The binder covers a patch of the Knr4/Smi1-like domain-containing protein from a Gammaproteobacteria bacterium where strands and their connecting loops lie near a helix. The surface mixes nonpolar side chains with acidic ones and stretches of exposed backbone.

Target sequence: MARPPVDEAEIERLRKQARKYSGCELPDELLEMLRNGEDGINSAVSPGFRLWSIEELTRGKDHAIEIDGFLMFASDDTGSTWGINAVTGEVLVFAPTAVFTSVAPSFAAFRAQLCC

Starting minibinder, 69 residues: MTAFEQAEEILKKYSGNEDIVKAIEKGMEGNPEDFNEITKVLKKNGMEQEEVMIIMFVLLWFYRQYKLQ

Computed backbone of the complex, before any changes:
């Protein structure tokens, strides 16, 4: 059974928090995924990959840490973290064995990779 | 070179900056609610964005390891 739609008030709260604490304009494509219940586990990306839910993004201190200049939005079982560079819009992954690796030039491009 | 080795080099580079040293020591106390302000202090004192992200990733990584216990 599909999850219920995300509350638009929570969407707006997330947008305000992202601007205030990370300096990041949330991509419309990320917001669309959250509205559609497309967050969650996607092992095709990597083992244990999970796109964080709106609750995790707004209230989950253990997952979404507010860092100026970089908005985190996903993690996996190896300790890697995916995020958006607030200045460039680039999607990056940070892994313990490698520094930041470019994944996609934008979140829209990253989302397109998930369909493949 | 690992993120941890890069963080060590960054710490050496900025070891003479008292405000940077204090901010990182604050981060080592493990209160993630402080991390946003810590990143602002690091940047205000001349640390580049990529350097800040490496330092903060290492702090986050240790916090997550500690939290799982």
């Amino acid at each position: 059974m599909a999850r219920p739609p995300v509350d638009e008030a929570e969407i707006e709260r997330l947008r305000k928090q992202a601007r205030k604490y990370s300096g990041c304009e949330l991509p419309d494509e990320l917001l669309e995924m959250l509205r559609n219940g497309e967050d969650g586990i996607n092992s095709a990306v990597s083992p244990g990959f999970r796109l964080w839910s709106i609750e995790e993004l707004t209230r989950g201190k253990d997952h979404a840490i507010e860092i100026d200049g970089f908005l985190m939005f996903a993690s996996d079982d190896t300790g890697s973290t995916w995020g958006i560079n607030a200045v460039t819009g680039e999607v990056l992954v940070f892994a313990p064995t490698a520094v930041f690796t470019s994944v996609a030039p934008s979140f829209a491009a990253f989302r397109a990779q998930l369909c493949c | 070179m690992t993120a941890f080795e890069q963080a060590e080099e960054i710490l050496k580079k900025y070891s003479g900056n008292e405000d940077i040293v204090k901010a990182i020591e604050k981060g080592m106390e493990g209160n993630p609610e402080d991390f946003n302000e810590i990143t602002k202090v690091l940047k205000k004192n001349g640390m580049e964005q990529e350097e800040v992200m490496i330092i903060m990733f290492v702090l986050l990584w240790f916090y997550r390891q500690y939290k799982l216990q």

All structures and outcomes here are computed predictions, not measurements. Each variant is built on and compared with the template, the best design so far. The starting template has no reliably modelled position on the target.

The first variant swaps binder Lys43 to Leu, Phe57 to Trp and Leu60 to Phe, and it ranks lower. The swaps make the third and fourth helices greasier or bulkier, but neither design docks convincingly, so no contact explains the difference.

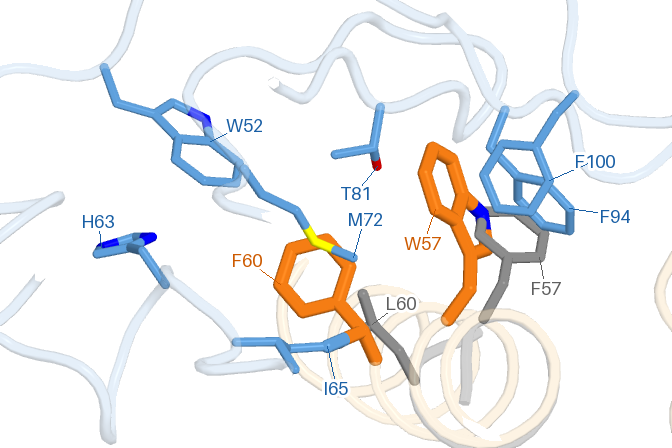
Phe57 to Trp and Leu60 to Phe near target Ile65, Met72 and Phe94, with old side chains gray, new ones orange and target residues blue. In every panel, a dashed line is a polar contact in that particular model; only those that persist from model to model count as bonds in the text.

Swapping Glu50 to Asn and Phe57 to Met greatly improves predicted binding, and this becomes the template. A defined complex appears, with Met57, on the fourth helix, nestled among target Ile67, Phe70, Met72, Phe94 and Phe100. Flexible methionine may fit this hydrophobic cluster better than a rigid ring. Asn50 makes no lasting contact, but removing a negative charge could also help, so the credit cannot be divided.

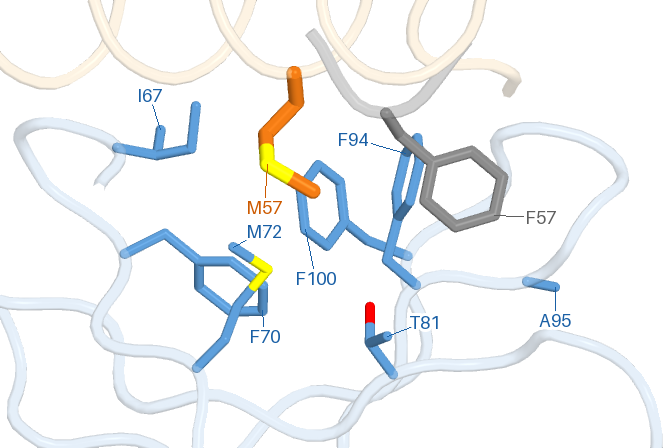
Phe57 to Met among target Ile67, Phe70, Met72, Phe94 and Phe100.

With Val52 to Ala, Met53 to Ala and Leu60 to Val, the design ranks far lower and loses its defined pose. In the template, Met53 rests against target Gly69, Phe70 and Phe100, Leu60 meets Ile65, Ile67 and Met72, and Val52 only grazes Asp68. Shortening all three probably strips away too much nonpolar surface.

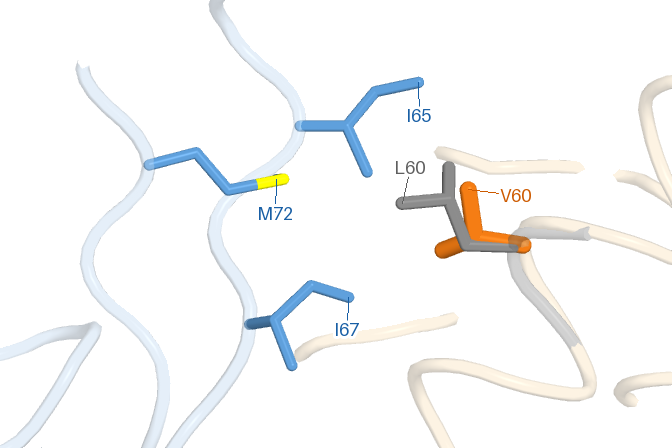
Leu60 to Val, laid onto the template's pose, beside target Ile65, Ile67 and Met72.

The combination of Pro32 to Val, Met57 to Val and Lys67 to Arg is predicted to be severely damaging. Val57 still meets the target's three phenylalanines but no longer reaches Ile67 or Met72, suggesting that length matters here. Val32 also gives up proline's contact with target Ile65, and Arg67, although still positive, loses the salt bridge to target Asp62.

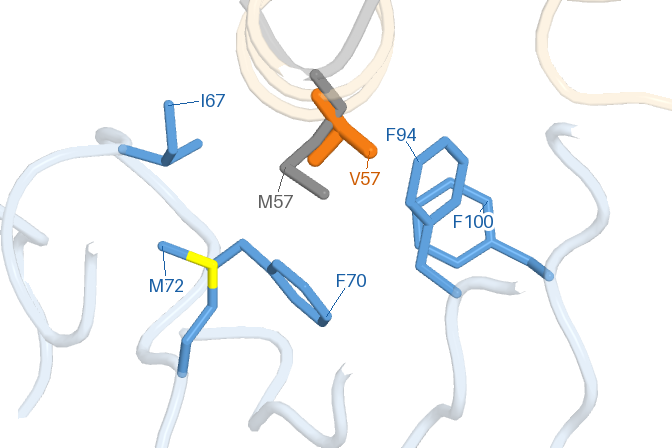
Met57 to Val with target Ile67, Phe70, Met72, Phe94 and Phe100.

Predicted affinity is much lower for Phe35 to Ile, Gln49 to Arg and Met53 to Glu. No reliable complex remains. Phe35 had touched target Ile65, and Gln49 had hydrogen-bonded to target Asp68. Glu53 is a likely culprit, since burying a carboxylate against the target's Phe70 and Phe100 would cost it its water without supplying a partner.

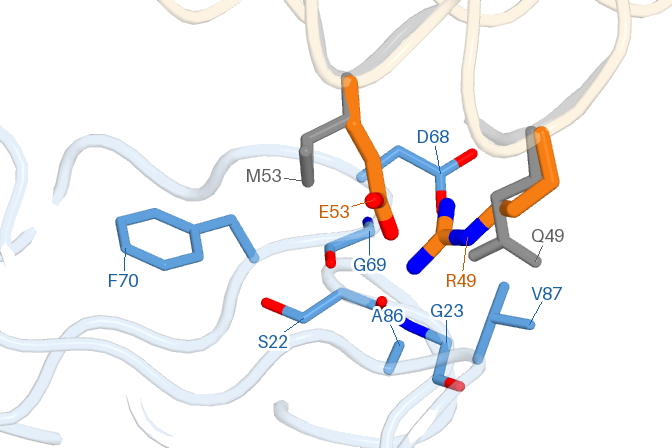
Met53 to Glu and Gln49 to Arg, laid onto the template's pose, near target Asp68, Gly69 and Phe70.

A variant carrying Asn36 to Ser and Leu60 to Met ranks lower. On the third helix, the shorter Ser36 only brushes target Tyr21, against which asparagine had rested. Met60 keeps target Ile67 and Met72 but loses Ile65. A new contact between binder Pro32 and target Ala64 apparently does not compensate.

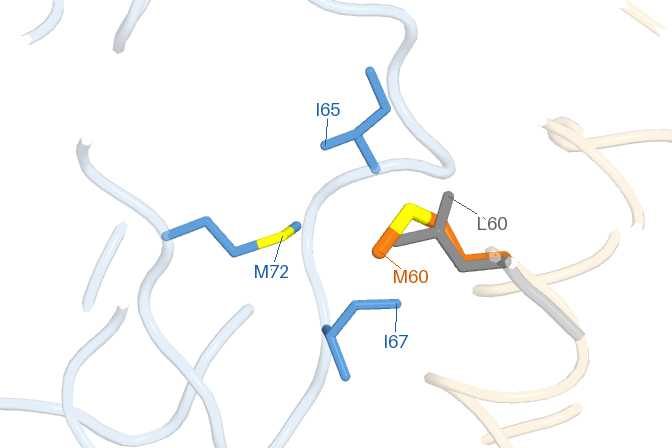
Leu60 to Met beside target Ile65, Ile67 and Met72.

Changing Phe4 to Tyr, Arg64 to Lys and Lys67 to Trp reduces predicted binding. Tyr4, on the first helix, loses phenylalanine's contact with target Ala98, and neighboring binder residues rearrange. Lys64 retains only a light touch on target Thr81, while neutral Trp67 cannot form the salt bridge to target Asp62. Any of these losses could contribute.

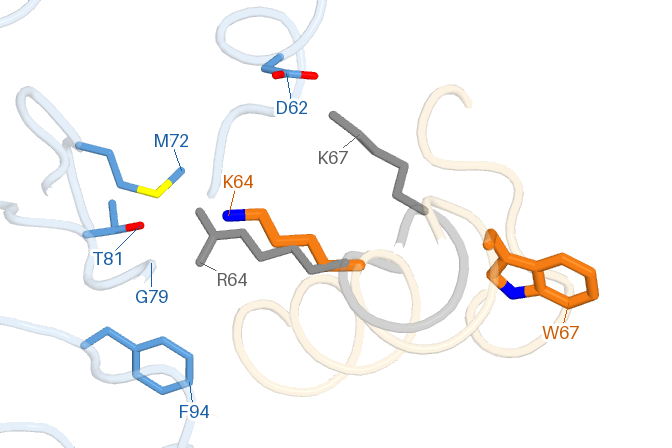
Arg64 to Lys and Lys67 to Trp near target Asp62, Gly79 and Thr81.

Together, Ala3 to Phe, Leu60 to Glu and Arg64 to Thr rank far lower. The pose is no longer dependable. Ala3 had lain close enough to target Ala98 for a hydrogen bond between their backbones, an approach that a large ring may obstruct. Glu60 brings charge to a nonpolar patch, and Thr64 lacks arginine's reach.

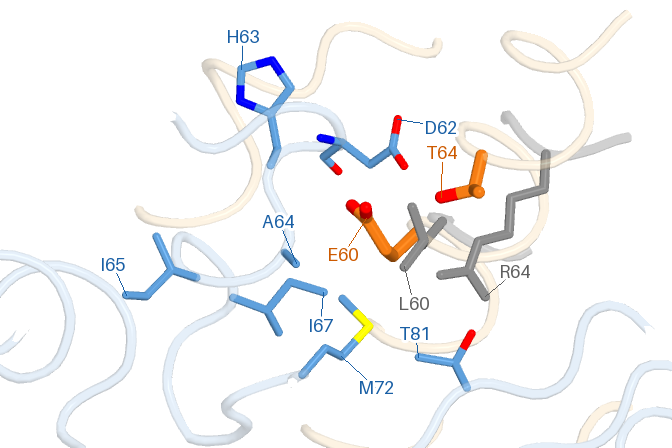
Leu60 to Glu and Arg64 to Thr, with target Ile65, Ile67, Met72 and Thr81.

Swapping Gln49 to Arg, Ile54 to Thr and Met56 to Gln sharply lowers predicted affinity. Arg49 gains a salt bridge to target Asp68, and Gln56 hydrogen-bonds to the backbone of target Glu66 and Asp68 while still touching Ile67. However, Thr54 loses isoleucine's contact with target Phe100, and binder Trp61 leaves target Phe94. The new polar bonds seem not to repay the lost hydrophobic contact.

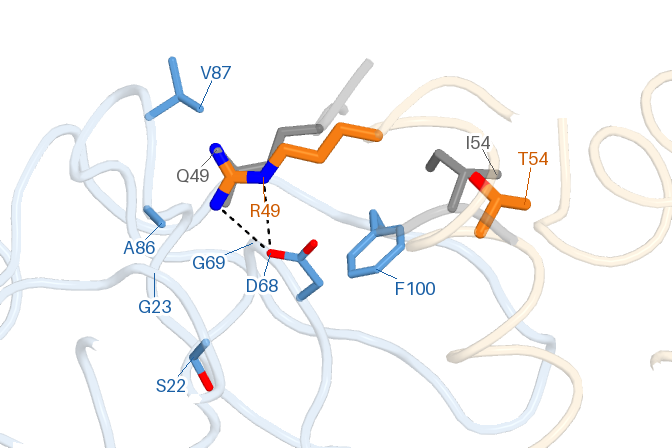
Gln49 to Arg and Ile54 to Thr near target Asp68 and Phe100.

The set Asn36 to Tyr, Leu60 to Phe and Phe62 to Ile is predicted to be advantageous and becomes the template. Tyr36 offers target Tyr21 a broad aromatic surface. Phe60 keeps target Ile65 and Met72 and trades Ile67 for Phe94, while position 62 stays clear of the target. Either new ring could be responsible. Phe60 also appeared in the first variant, but that design retained no Met57 or Asn50 and had no defined pose, so context may matter.

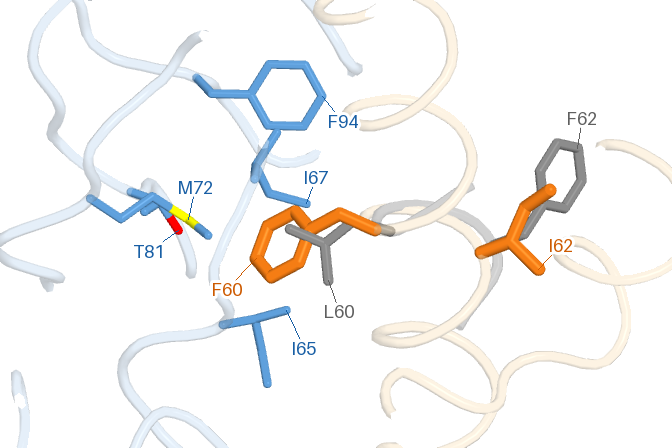
Leu60 to Phe and Phe62 to Ile, with target Ile65, Ile67, Met72 and Phe94.

After Glu9 to Lys and Asp34 to Lys, predicted binding is greatly reduced. Neither position holds a steady contact before or after, so direct contacts do not explain this. The binder shifts, with Ala3 moving its backbone hydrogen bond from target Ala98 to Pro96 and Phe4 leaving Ala98. The charge reversals may act indirectly.

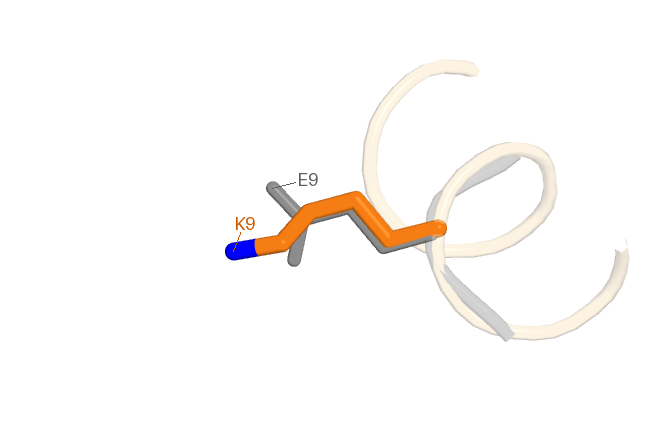
Glu9 to Lys, with the template laid onto the new pose and no target residue close enough to draw.

With Glu8 to Asp, Val21 to Lys and Thr39 to Ser, the design ranks higher and takes over as the template. Only position 39, on the third helix, touches the target: serine keeps threonine's contact with Asp68 and adds a hydrogen bond. Binder Val52 also settles against target Asp68, Gln49 reaches Val87, and Phe60 regains Ile67 as Met56 leaves it. A better fit around the target's acidic loop is plausible, though the other swaps may contribute.

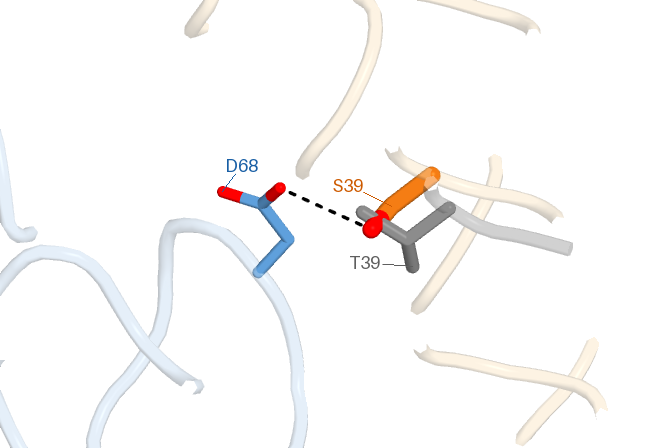
Thr39 to Ser beside target Asp68.

Replacing Met53 with Gln, Phe60 with Glu and Arg64 with Gly is predicted to be highly damaging. The binder no longer docks reliably. Two hydrophobic side chains turn polar, and glycine cannot supply the hydrogen bond that Arg64 now makes to the backbone of target Gly79. Glycine may also weaken the helix.

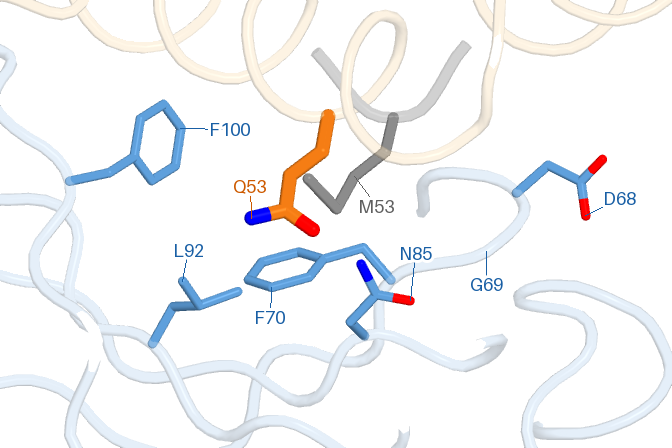
Met53 to Gln near target Gly69, Phe70 and Phe100.

Predicted affinity falls steeply with Tyr36 to Leu and Phe60 to His. Leu36 keeps target Tyr21 but loses Lys20, which tyrosine had also covered. The smaller, more polar His60 keeps target Met72 but loses Ile67, suggesting that a ring alone is not enough. Binder Ala3 again slips from target Ala98 to Pro96.

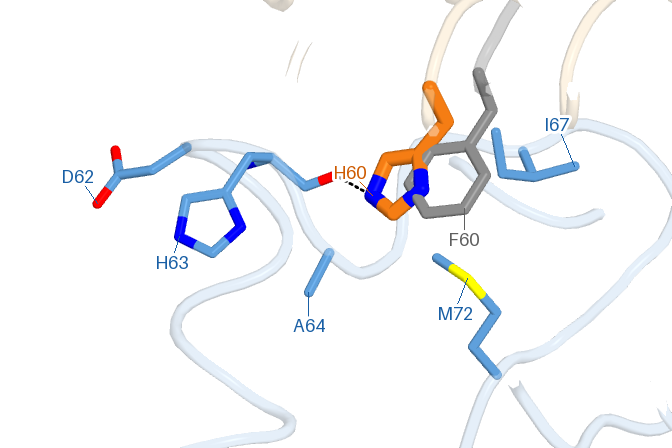
Phe60 to His beside target Ile67 and Met72.

The variant with Gln49 to His, Asn50 to Ile and Arg64 to Asp ranks much lower. His49 lies against target Gly69 and Val87 but lacks glutamine's hydrogen bond to Asp68. Ile50 merely skims target Phe100, and the short, acidic Asp64 loses the link to target Gly79. The pose shifts, perhaps because polar anchors at both ends of the fourth helix are gone.

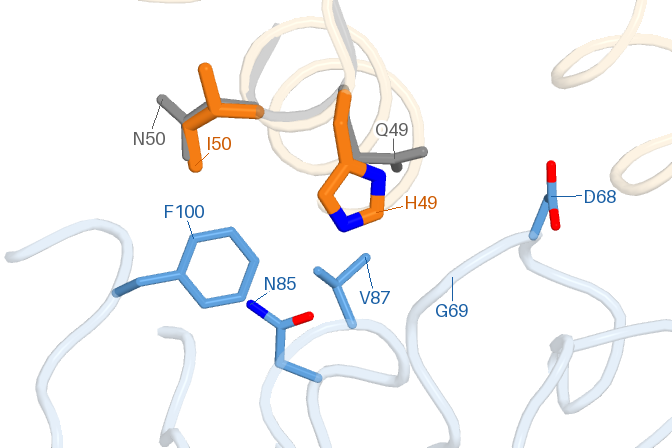
Gln49 to His and Asn50 to Ile near target Asp68, Asn85 and Phe100, with the template laid onto the new pose.

Swapping Thr2 to Gly, Glu33 to Ala and Gln49 to His also reduces predicted binding greatly. His49 hydrogen-bonds to target Asn85 instead of Asp68, while Gly2 and Ala33 make only glancing contacts. The pose shifts, and binder Ala3 and Phe4 again leave target Ala98. Both His49 variants lose the Asp68 bond, which suggests that glutamine suits this position, although neither isolates the swap.

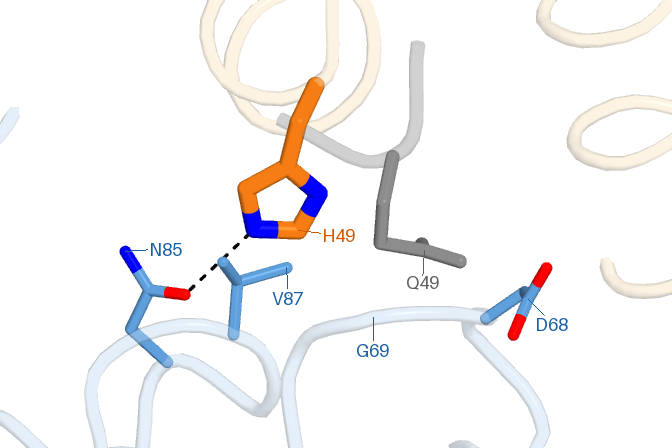
Gln49 to His near target Asp68, Gly69, Asn85 and Val87.

The best design is the template that introduced Ser39. It ranks far above the start, has a confidently modelled interface, and carries Asp8, Lys21, Tyr36, Ser39, Asn50, Met57, Phe60 and Ile62.

Final sequence: MTAFEQADEILKKYSGNEDIKKAIEKGMEGNPEDFYEISKVLKKNGMEQNEVMIIMMVLFWIYRQYKLQ

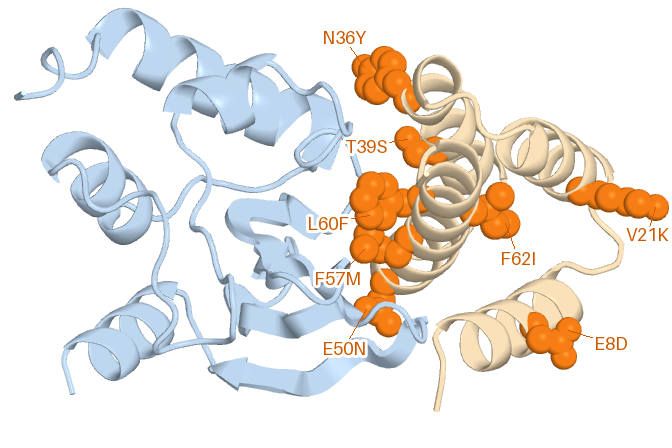
The final complex, with the target pale blue, the binder pale orange and side chains that differ from the start as orange spheres.

Against this target, the predictions favor a helix that covers Ile67, Phe70, Met72, Phe94 and Phe100 with substantial nonpolar side chains: flexible methionines at binder positions 53 and 57, phenylalanine at 60 and tryptophan at 61. Around this core, they favor polar partners for target Asp68, supplied by binder Ser39, Gln49 and Lys43, the last through a salt bridge. Binder Arg64 reaches the backbone of target Gly79, Tyr36 covers target Lys20 and Tyr21, and a small Ala3, beside Phe4, sits close to target Ala98.

The predictions disfavor short or polar side chains at binder positions 53, 57 and 60, trading hydrophobic contact for extra polar bonds, and the paired charge reversals at 9 and 34. Because every variant combines swaps, these preferences are inferences from recurring patterns rather than effects isolated at single positions.